The target was azurin, with the sequence: MKKAITLLFLSTLAAPALADECALVIEGNDAMQYNLKEMSVPATCKEVTVTLNHTGKMPVTAMGHNWALATTADYQAVATAGMSAGADNNYLPKDDPRVLAHTKLVGGGESTSVTFKTDGLAGKDLTFFCSFPGHFAMMKGTFKVG

The starting antibody Fv, numbered sequentially along each chain, was: VH: EVQLVESGGGLIQPGGSLRLSCAASGFDLKWYQVSWVRQAPGKGLEWVSVIFHAGDTYYADSVKGRFTISRDNSKNTLYLQMSSLRAEDTAVYYCARPDFGALGYWGQGTMVTVSS VL: DIQMTQSPFTLSASVGDRVTITCRASQSIGNGLNWYQQKPGKAPKLLIYAADELQSGVPSRFSGSESGTDFTLTISSLQPEDFATYYCQQSNPADSTFGQGTKVEIK

This is the structural model for those sequences.
């Protein structure tokens, strides 16, 4: 008596990964542009992760980008103070409570992320911007929680 | 008020050298990427060179190796050192500063003529 | 190297005409395109940055748009002061490239 062994292959269909509505992607390029003027998350997000991709080729010393968050009332003063703070401080004033979140500086072909809590941010008028000297006038947008 | 004033243009023989200056006022030059752009008589605009905030420099292929951009932050002045000049370098030379990532502020230009 | 091909080279128009000038990039530049106006004997003047953003103080009859690598400057109703030469520029400051220019002349 020969026993036939039937191998049953159980193929599981991988569900497509659901988009994390609390994880956002933004790009910065060699033309001093973000690809977005607005960013938002639902009020249900207790944490937000923002990933900045530098899609250009220029070095961080010439066309560095970051992503920084402040209230709309504060962001220009933060960016101005950041000019003299230097590259070692990501062109942001050190330990300044007006900086609600920030990434590091990156150059072309690089990426960086920040994760921050949304406590107290829902309903506030917030601005995201690049703090590299001279960039914030062009590289900015509105951020909303809720 | 933002102003840029170029100077140092003139008549020079082929192979000669000349230094252009761009005096900036109403802003600190050290915080901006500042450019030279030229225009030959009756021709279009040609980007020449840029110096970035951290000192990185870039040049058009037509001038690379012959021209040097620099600045003196204590004098708030941009320079273009031109050497091995050719007839093709005859142009009005502008300095320009960005506004929103585009060249929003321009000087009046200075004329360089390279002729025997 | 990114090349900017501007057309037409010369355009004849009358006051009140709708004028369209195009610029094509040889590869994708996103919205990194600027438009300038230049009058004889004067420095260029920035009109539009980031493809479609109007510079402060520029009349609303000027507009910009993009479709892929094609960029358009439109003057909705040409005025006497709009007879000039127009240039596009790709906005990478380390390798900037201007289009050849479009001279807008009185018909």
């Amino acid at each position: 008596m020969k026993k036939a062994i039937t191998l049953l292959f159980l193929s599981t269909l991988a569900a497509p990964a659901l988009a994390d509505e609390c994880a956002l992607v933004i790009e910065g390029n060699d033309a001093m542009q973000y690809n977005l003027k607005e960013m938002s998350v639902p009020a249900t997000c207790k944490e937000v992760t923002v990933t900045l991709n530098h899609t250009g080729k220029m070095p961080v010393t010439a066309m560095g980008h970051n992503w920084a968050l402040a209230t709309t009332a504060d962001y220009q003063a933060v960016a101005t103070a950041g000019m003299s703070a230097g590259a070692d401080n990501n062109y942001l004033p050190k330990d300044d409570p007006r900086v609600l979140a920030h990434t590091k500086l990156v150059g072309g072909g690089e990426s960086t992320s920040v994760t921050f809590k949304t406590d107290g941010l829902a309903g506030k008028d917030l601005t995201f911007f690049c703090s590299f000297p001279g960039h914030f006038a062009m590289m900015k947008g509105t951020f909303k929680v809720g | 008020e933002v102003q840029l004033v170029e100077s140092g243009g003139g008549l020079i023989q082929p192979g000669g050298s000349l230094r252009l200056s761009c005096a900036a006022s109403g802003f600190d030059l050290k915080w901006y990427q500042v450019s030279w752009v030229r225009q030959a008589p009756g021709k279009g605009l040609e980007w020449v060179s840029v110096i970035f905030h951290a000192g990185d420099t870039y040049y058009a292929d037509s001038v690379k190796g012959r021209f040097t951009i620099s600045r003196d932050n204590s004098k708030n002045t941009l320079y273009l050192q031109m050497s091995s000049l050719r007839a093709e370098d005859t142009a009005v030379y502008y300095c320009a500063r960005p506004d929103f990532g585009a060249l929003g502020y321009w000087g009046q230009g200075t004329m360089v003529t390279v002729s025997s | 190297d990114i090349q900017m091909t501007q057309s037409p080279f010369t355009l004849s128009a009358s006051v009140g005409d709708r004028v369209t000038i195009t610029c094509r990039a040889s590869q994708s530049i996103g919205n990194g395109l600027n438009w300038y106006q230049q009058k004889p004997g004067k420095a260029p003047k920035l009109l539009i940055y980031a493809a479609d953003e109007l510079q402060s103080g520029v009349p609303s009859r000027f507009s910009g748009s993009e479709s892929g690598t094609d960029f358009t400057l439109t003057i909705s109703s040409l005025q006497p002061e709009d007879f000039a030469t127009y240039y596009c520029q790709q906005s990478n400051p380390a390798d900037s490239t201007f289009g050849q220019g479009t001279k807008v002349e009185i018909k």

None of these binders was made or assayed, and all structures and binding effects are predictions.

The first trial mutated heavy phenylalanine 100 to asparagine in CDR-H3, where the ring had rested against azurin Ala137. Predicted affinity rose. The asparagine only grazed azurin Gln33, Ala137 and Met138, and light Asn31 lost its contact with azurin Gln33. The contacts did not explain the gain, although a smaller, polar residue may have been easier to accommodate. This design became the template, the running best on which further mutations were made.

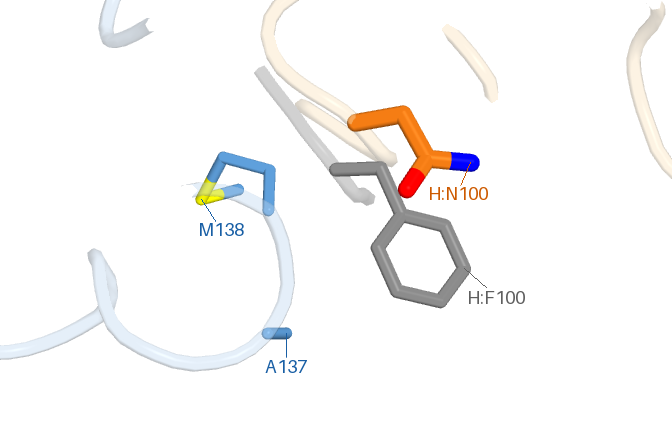
Heavy phenylalanine 100 (gray) to asparagine (orange), with azurin Ala137 and Met138 (blue). Throughout, dashed lines are the polar contacts of just the one model drawn; the text follows the consensus of the predictions, so the two can differ.

The second trial changed heavy tyrosine 58 to arginine in CDR-H2, replacing a ring that brushed azurin Pro59. The mutation was predicted to be severely damaging. The binder could not be placed reliably, perhaps because the site needed the ring or disfavored a positive charge.

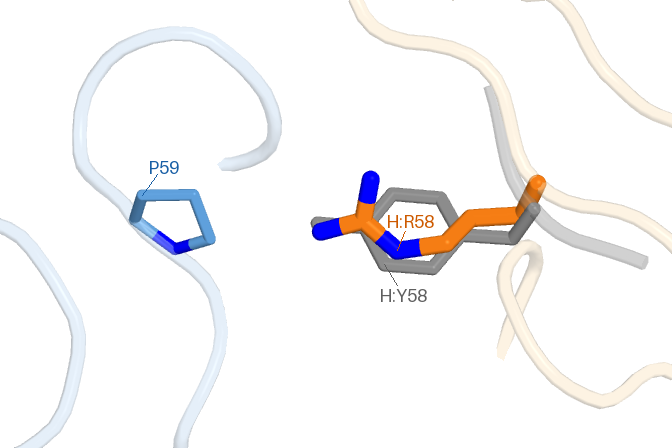
Heavy tyrosine 58 to arginine, with azurin Pro59.

Next came heavy phenylalanine 52 to tyrosine, at a CDR-H2 position lying against azurin Met58 and Ala62. Predicted affinity fell sharply, and no dependable binding mode emerged. Tyrosine adds only a hydroxyl, which suggested that this nonpolar patch lacked room or a hydrogen-bonding partner for it.

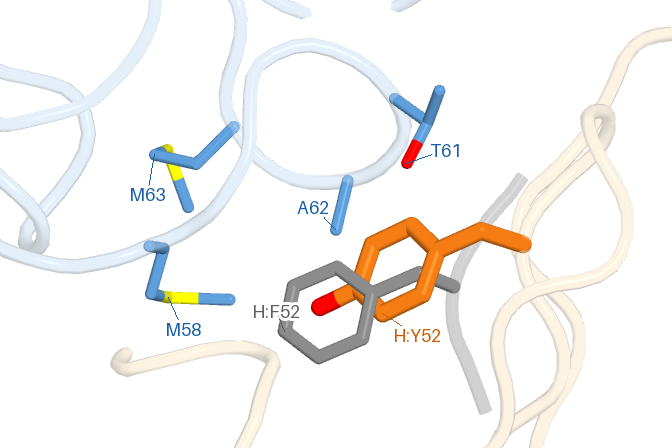
Heavy phenylalanine 52 to tyrosine, with azurin Met58, Thr61, Ala62 and Met63.

The fourth trial mutated heavy glycine 101 to serine in CDR-H3, where the glycine skimmed azurin Ala31, Met32 and Met138. The modelled interface deteriorated. The serine leaned on azurin Met138, heavy Trp31 and Asn100 gained contact with azurin Ser84 and Ala137 respectively, and light Ile29 made a backbone hydrogen bond to azurin Gln33. Crowding or loop strain may have outweighed these additions.

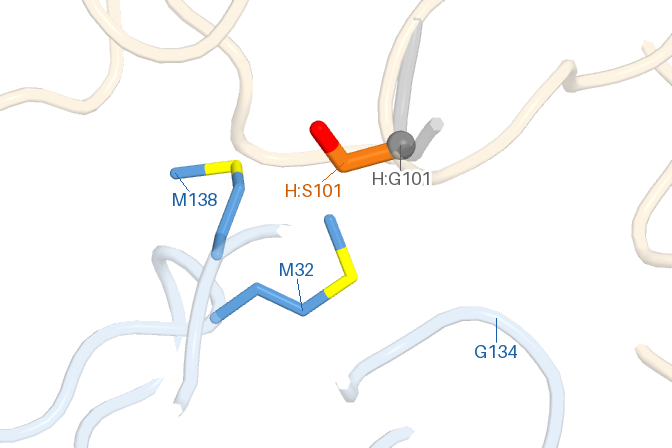
Heavy glycine 101 to serine, with the old binder overlaid on the new pose and azurin Met32, Gly134 and Met138.

In CDR-L1, the fifth trial changed light isoleucine 29 to threonine. The isoleucine had no consistent contact with the target. The mutation was predicted to be advantageous and joined the template. The threonine lightly touched azurin Asn29, Ala31 and Gln33, while light Asp52 formed a salt bridge with azurin Lys37. Heavy Trp31 also reached azurin Ser84, and heavy Asn100 settled against azurin Ala137, so the benefit may have come from a reseating of the binder.

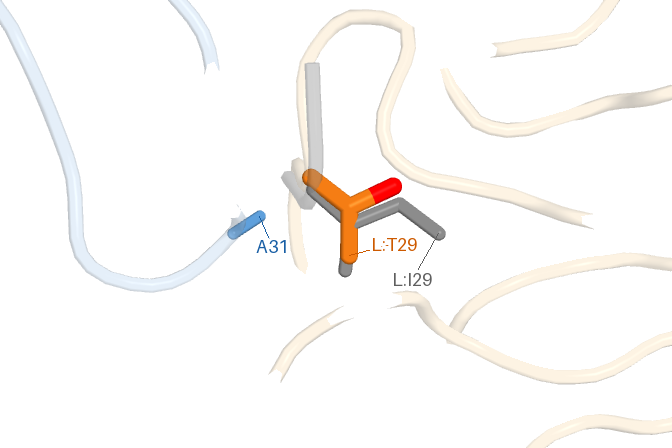
Light isoleucine 29 to threonine, with the old binder overlaid on the new pose and azurin Ala31.

The sixth trial mutated heavy histidine 53 to phenylalanine in CDR-H2. The histidine hydrogen-bonded to azurin Tyr91 and lay against the target's Phe132 and Pro133. Predicted affinity fell. The new ring touched the same residues but could not form the hydrogen bond, and the light Asp52 salt bridge disappeared. Nonpolar contact apparently did not compensate for the polar bonds.

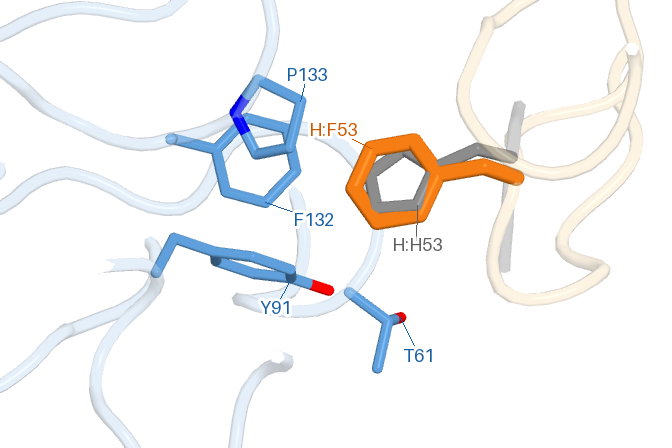
Heavy histidine 53 to phenylalanine, with azurin Tyr91, Phe132 and Pro133.

Light glycine 30 to isoleucine followed, at a CDR-L1 position without persistent target contact. The modelled interface deteriorated. The isoleucine found no partner either, and the binder shifted. Heavy Trp31 gained azurin Pro133, but heavy Tyr58 left azurin Met58, heavy Asn100 left azurin Ala137, and the light Asp52 salt bridge broke. A branched side chain may have distorted the loop.

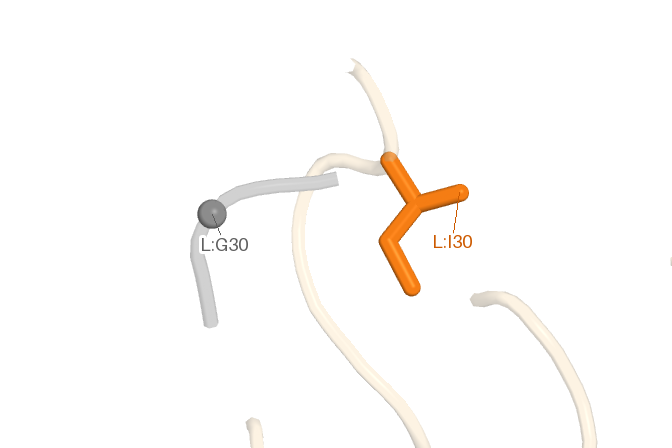
Light glycine 30 to isoleucine, with the old binder overlaid on the new pose and no azurin residue near enough to draw.

The eighth trial changed heavy aspartate 56 to isoleucine in CDR-H2. The aspartate hydrogen-bonded to azurin Thr61 and rested on azurin Ala62. Predicted affinity fell steeply, and the complex had no well-defined arrangement. The short carboxylate side chain probably supplied a specific fit to this target loop.

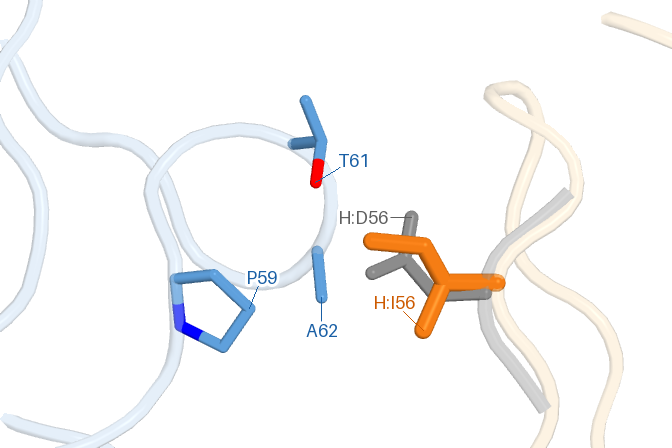
Heavy aspartate 56 to isoleucine, with azurin Pro59, Thr61 and Ala62.

In the same CDR, the ninth trial mutated heavy alanine 54 to leucine, enlarging a residue that touched azurin Thr61. The mutation was predicted to be tolerated but offered no clear gain, and the template kept alanine. Leucine also contacted only Thr61, suggesting that its extra bulk went unused.

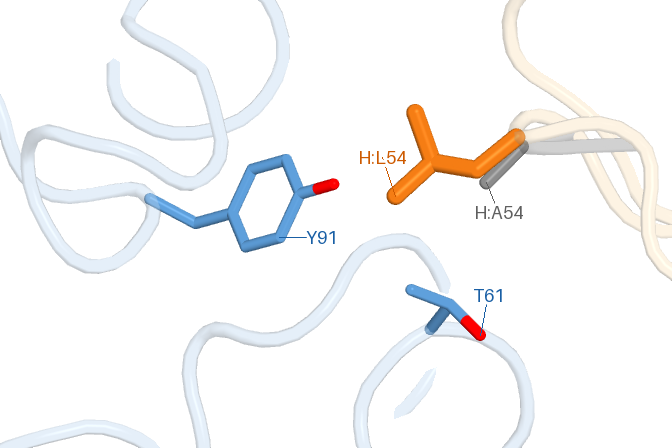
Heavy alanine 54 to leucine, with azurin Thr61 and Tyr91.

The tenth trial changed heavy glycine 101 to arginine. In this template the glycine made faint contact with azurin Met32, Gly134 and Met138. The mutation was predicted to be highly damaging and left the binding orientation uncertain. Together with the serine result, this suggested little space for a side chain, least of all a long, charged one.

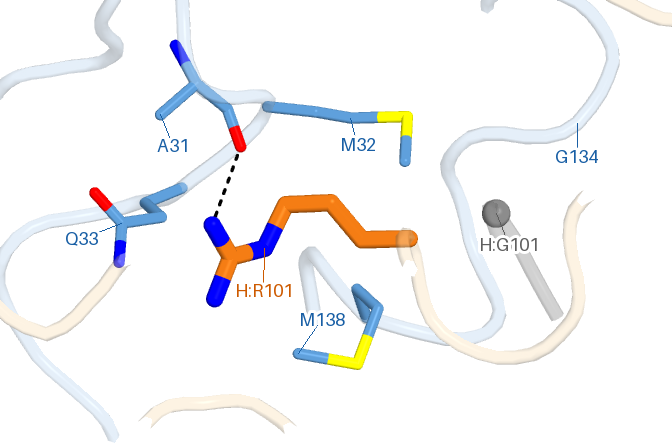
Heavy glycine 101 to arginine, with azurin Ala31, Met32, Gln33, Gly134 and Met138.

Heavy tyrosine 58 to lysine came next, with the tyrosine now lying against azurin Met58. The modelled interface deteriorated severely and, as with arginine, no trustworthy placement was found. An aromatic ring plausibly suited the methionine, but since both replacements were cationic, loss of the ring could not be separated from gain of charge.

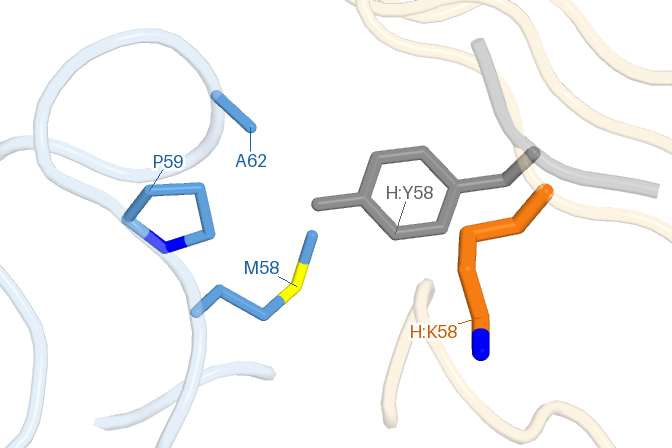
Heavy tyrosine 58 to lysine, with azurin Met58, Pro59 and Ala62.

The twelfth trial mutated light asparagine 31 to glycine in CDR-L1, where the asparagine sat against azurin Gln33. Predicted affinity rose, and the mutation entered the template. The glycine only brushed Gln33, but light Thr29 gained a backbone hydrogen bond to azurin Asn29, and heavy His53 nestled against azurin Tyr91. Removing the side chain may have allowed the loop a closer approach.

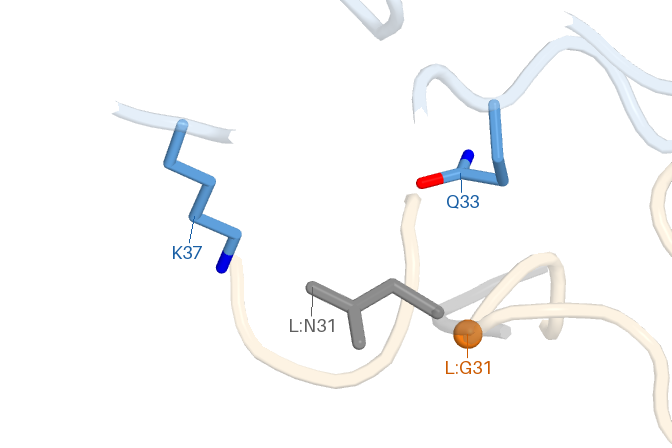
Light asparagine 31 to glycine, with azurin Gln33 and Lys37.

In CDR-H1, the thirteenth trial changed heavy tyrosine 32 to leucine, replacing a ring in marginal contact with azurin Met83. The mutation was predicted to be damaging. Leucine made no lasting target contact, and light Tyr49 lost azurin Ala137. The backbone hydrogen bond to azurin Asn29 passed from light Thr29 to light Gly30, and light Ser91 traded its packing against azurin Ala31 for a hydrogen bond to that residue's backbone. The tyrosine may therefore have supported the interface indirectly.

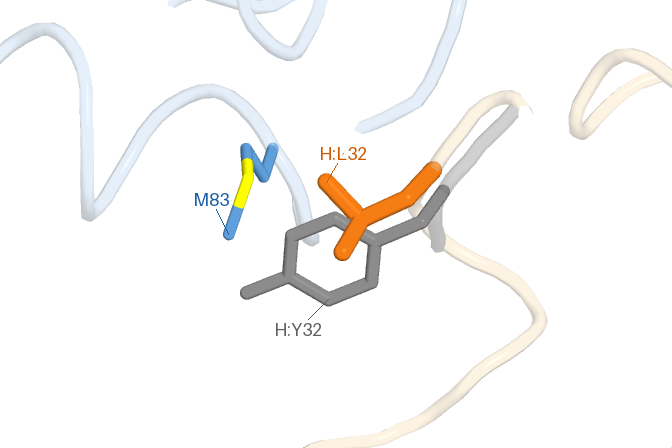
Heavy tyrosine 32 to leucine, with azurin Met83.

The fourteenth trial mutated heavy aspartate 56 to glutamate. The aspartate hydrogen-bonded to azurin Thr61 and lay against both it and azurin Ala62. Predicted affinity fell sharply. Glutamate kept the same contacts, so they did not explain the loss. Alongside the isoleucine result, this suggested that charge alone was insufficient and that aspartate's shorter reach mattered.

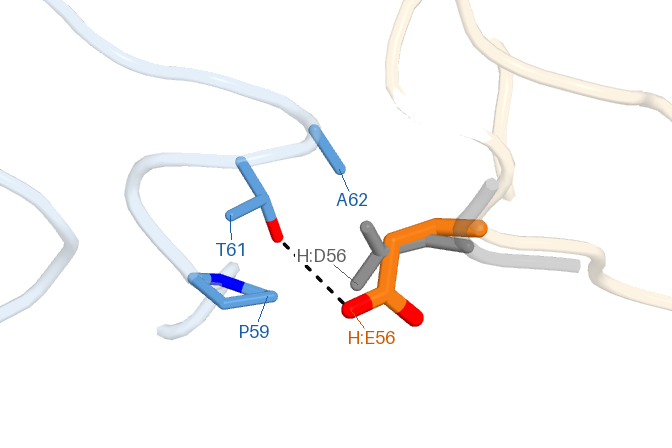
Heavy aspartate 56 to glutamate, with azurin Pro59, Thr61 and Ala62.

The fifteenth trial changed light glycine 32 to asparagine in CDR-L1, where the glycine grazed azurin Ala31 and Gln33. The modelled interface deteriorated greatly. The asparagine hydrogen-bonded to the backbone of azurin Ala31, and light Gly30 gained a backbone hydrogen bond to azurin Gln33. However, the light Thr29 hydrogen bond, the light Asp52 salt bridge and the packing of light Ser91 against azurin Ala31 were lost. The added side chain probably displaced its neighbors.

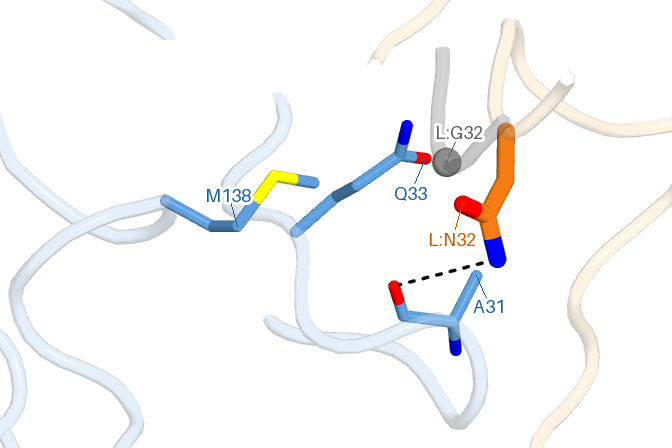
Light glycine 32 to asparagine, with azurin Ala31, Gln33 and Met138.

The best design combined heavy phenylalanine 100 to asparagine, light isoleucine 29 to threonine and light asparagine 31 to glycine. Its interface was modelled with confidence, and its predicted affinity was far above that of the starting design.

Its sequence was: VH: EVQLVESGGGLIQPGGSLRLSCAASGFDLKWYQVSWVRQAPGKGLEWVSVIFHAGDTYYADSVKGRFTISRDNSKNTLYLQMSSLRAEDTAVYYCARPDNGALGYWGQGTMVTVSS VL: DIQMTQSPFTLSASVGDRVTITCRASQSTGGGLNWYQQKPGKAPKLLIYAADELQSGVPSRFSGSESGTDFTLTISSLQPEDFATYYCQQSNPADSTFGQGTKVEIK

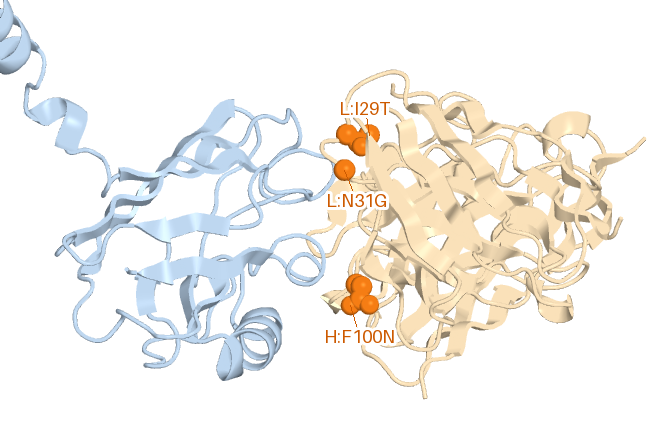
The final complex, with azurin pale blue, the binder pale orange and the mutated side chains as orange spheres.

Overall, the predictions favored a closely matched heavy CDR-H2: aromatic Phe52 and Tyr58 against azurin Met58, a short Asp56 hydrogen-bonded to azurin Thr61, and His53 hydrogen-bonded to azurin Tyr91. Heavy position 54 accepted alanine or leucine. Other target methionines were covered by residues that were never varied, including heavy Trp31 on Met83, light Tyr49 and Ser91 on Met138, and light Pro93 on Met32 and Met63, while light Asp52 paired with azurin Lys37. Around these, the predictions preferred modest polar side chains at heavy 100 and light 29, tyrosine at heavy 32, and glycine at heavy 101 and light 30 to 32. They disfavored adding side chains at those glycines even when new contacts formed, as well as a hydroxyl on heavy Phe52, a nonpolar ring at heavy 53, a longer or nonpolar residue at heavy 56, and a cation at heavy 58.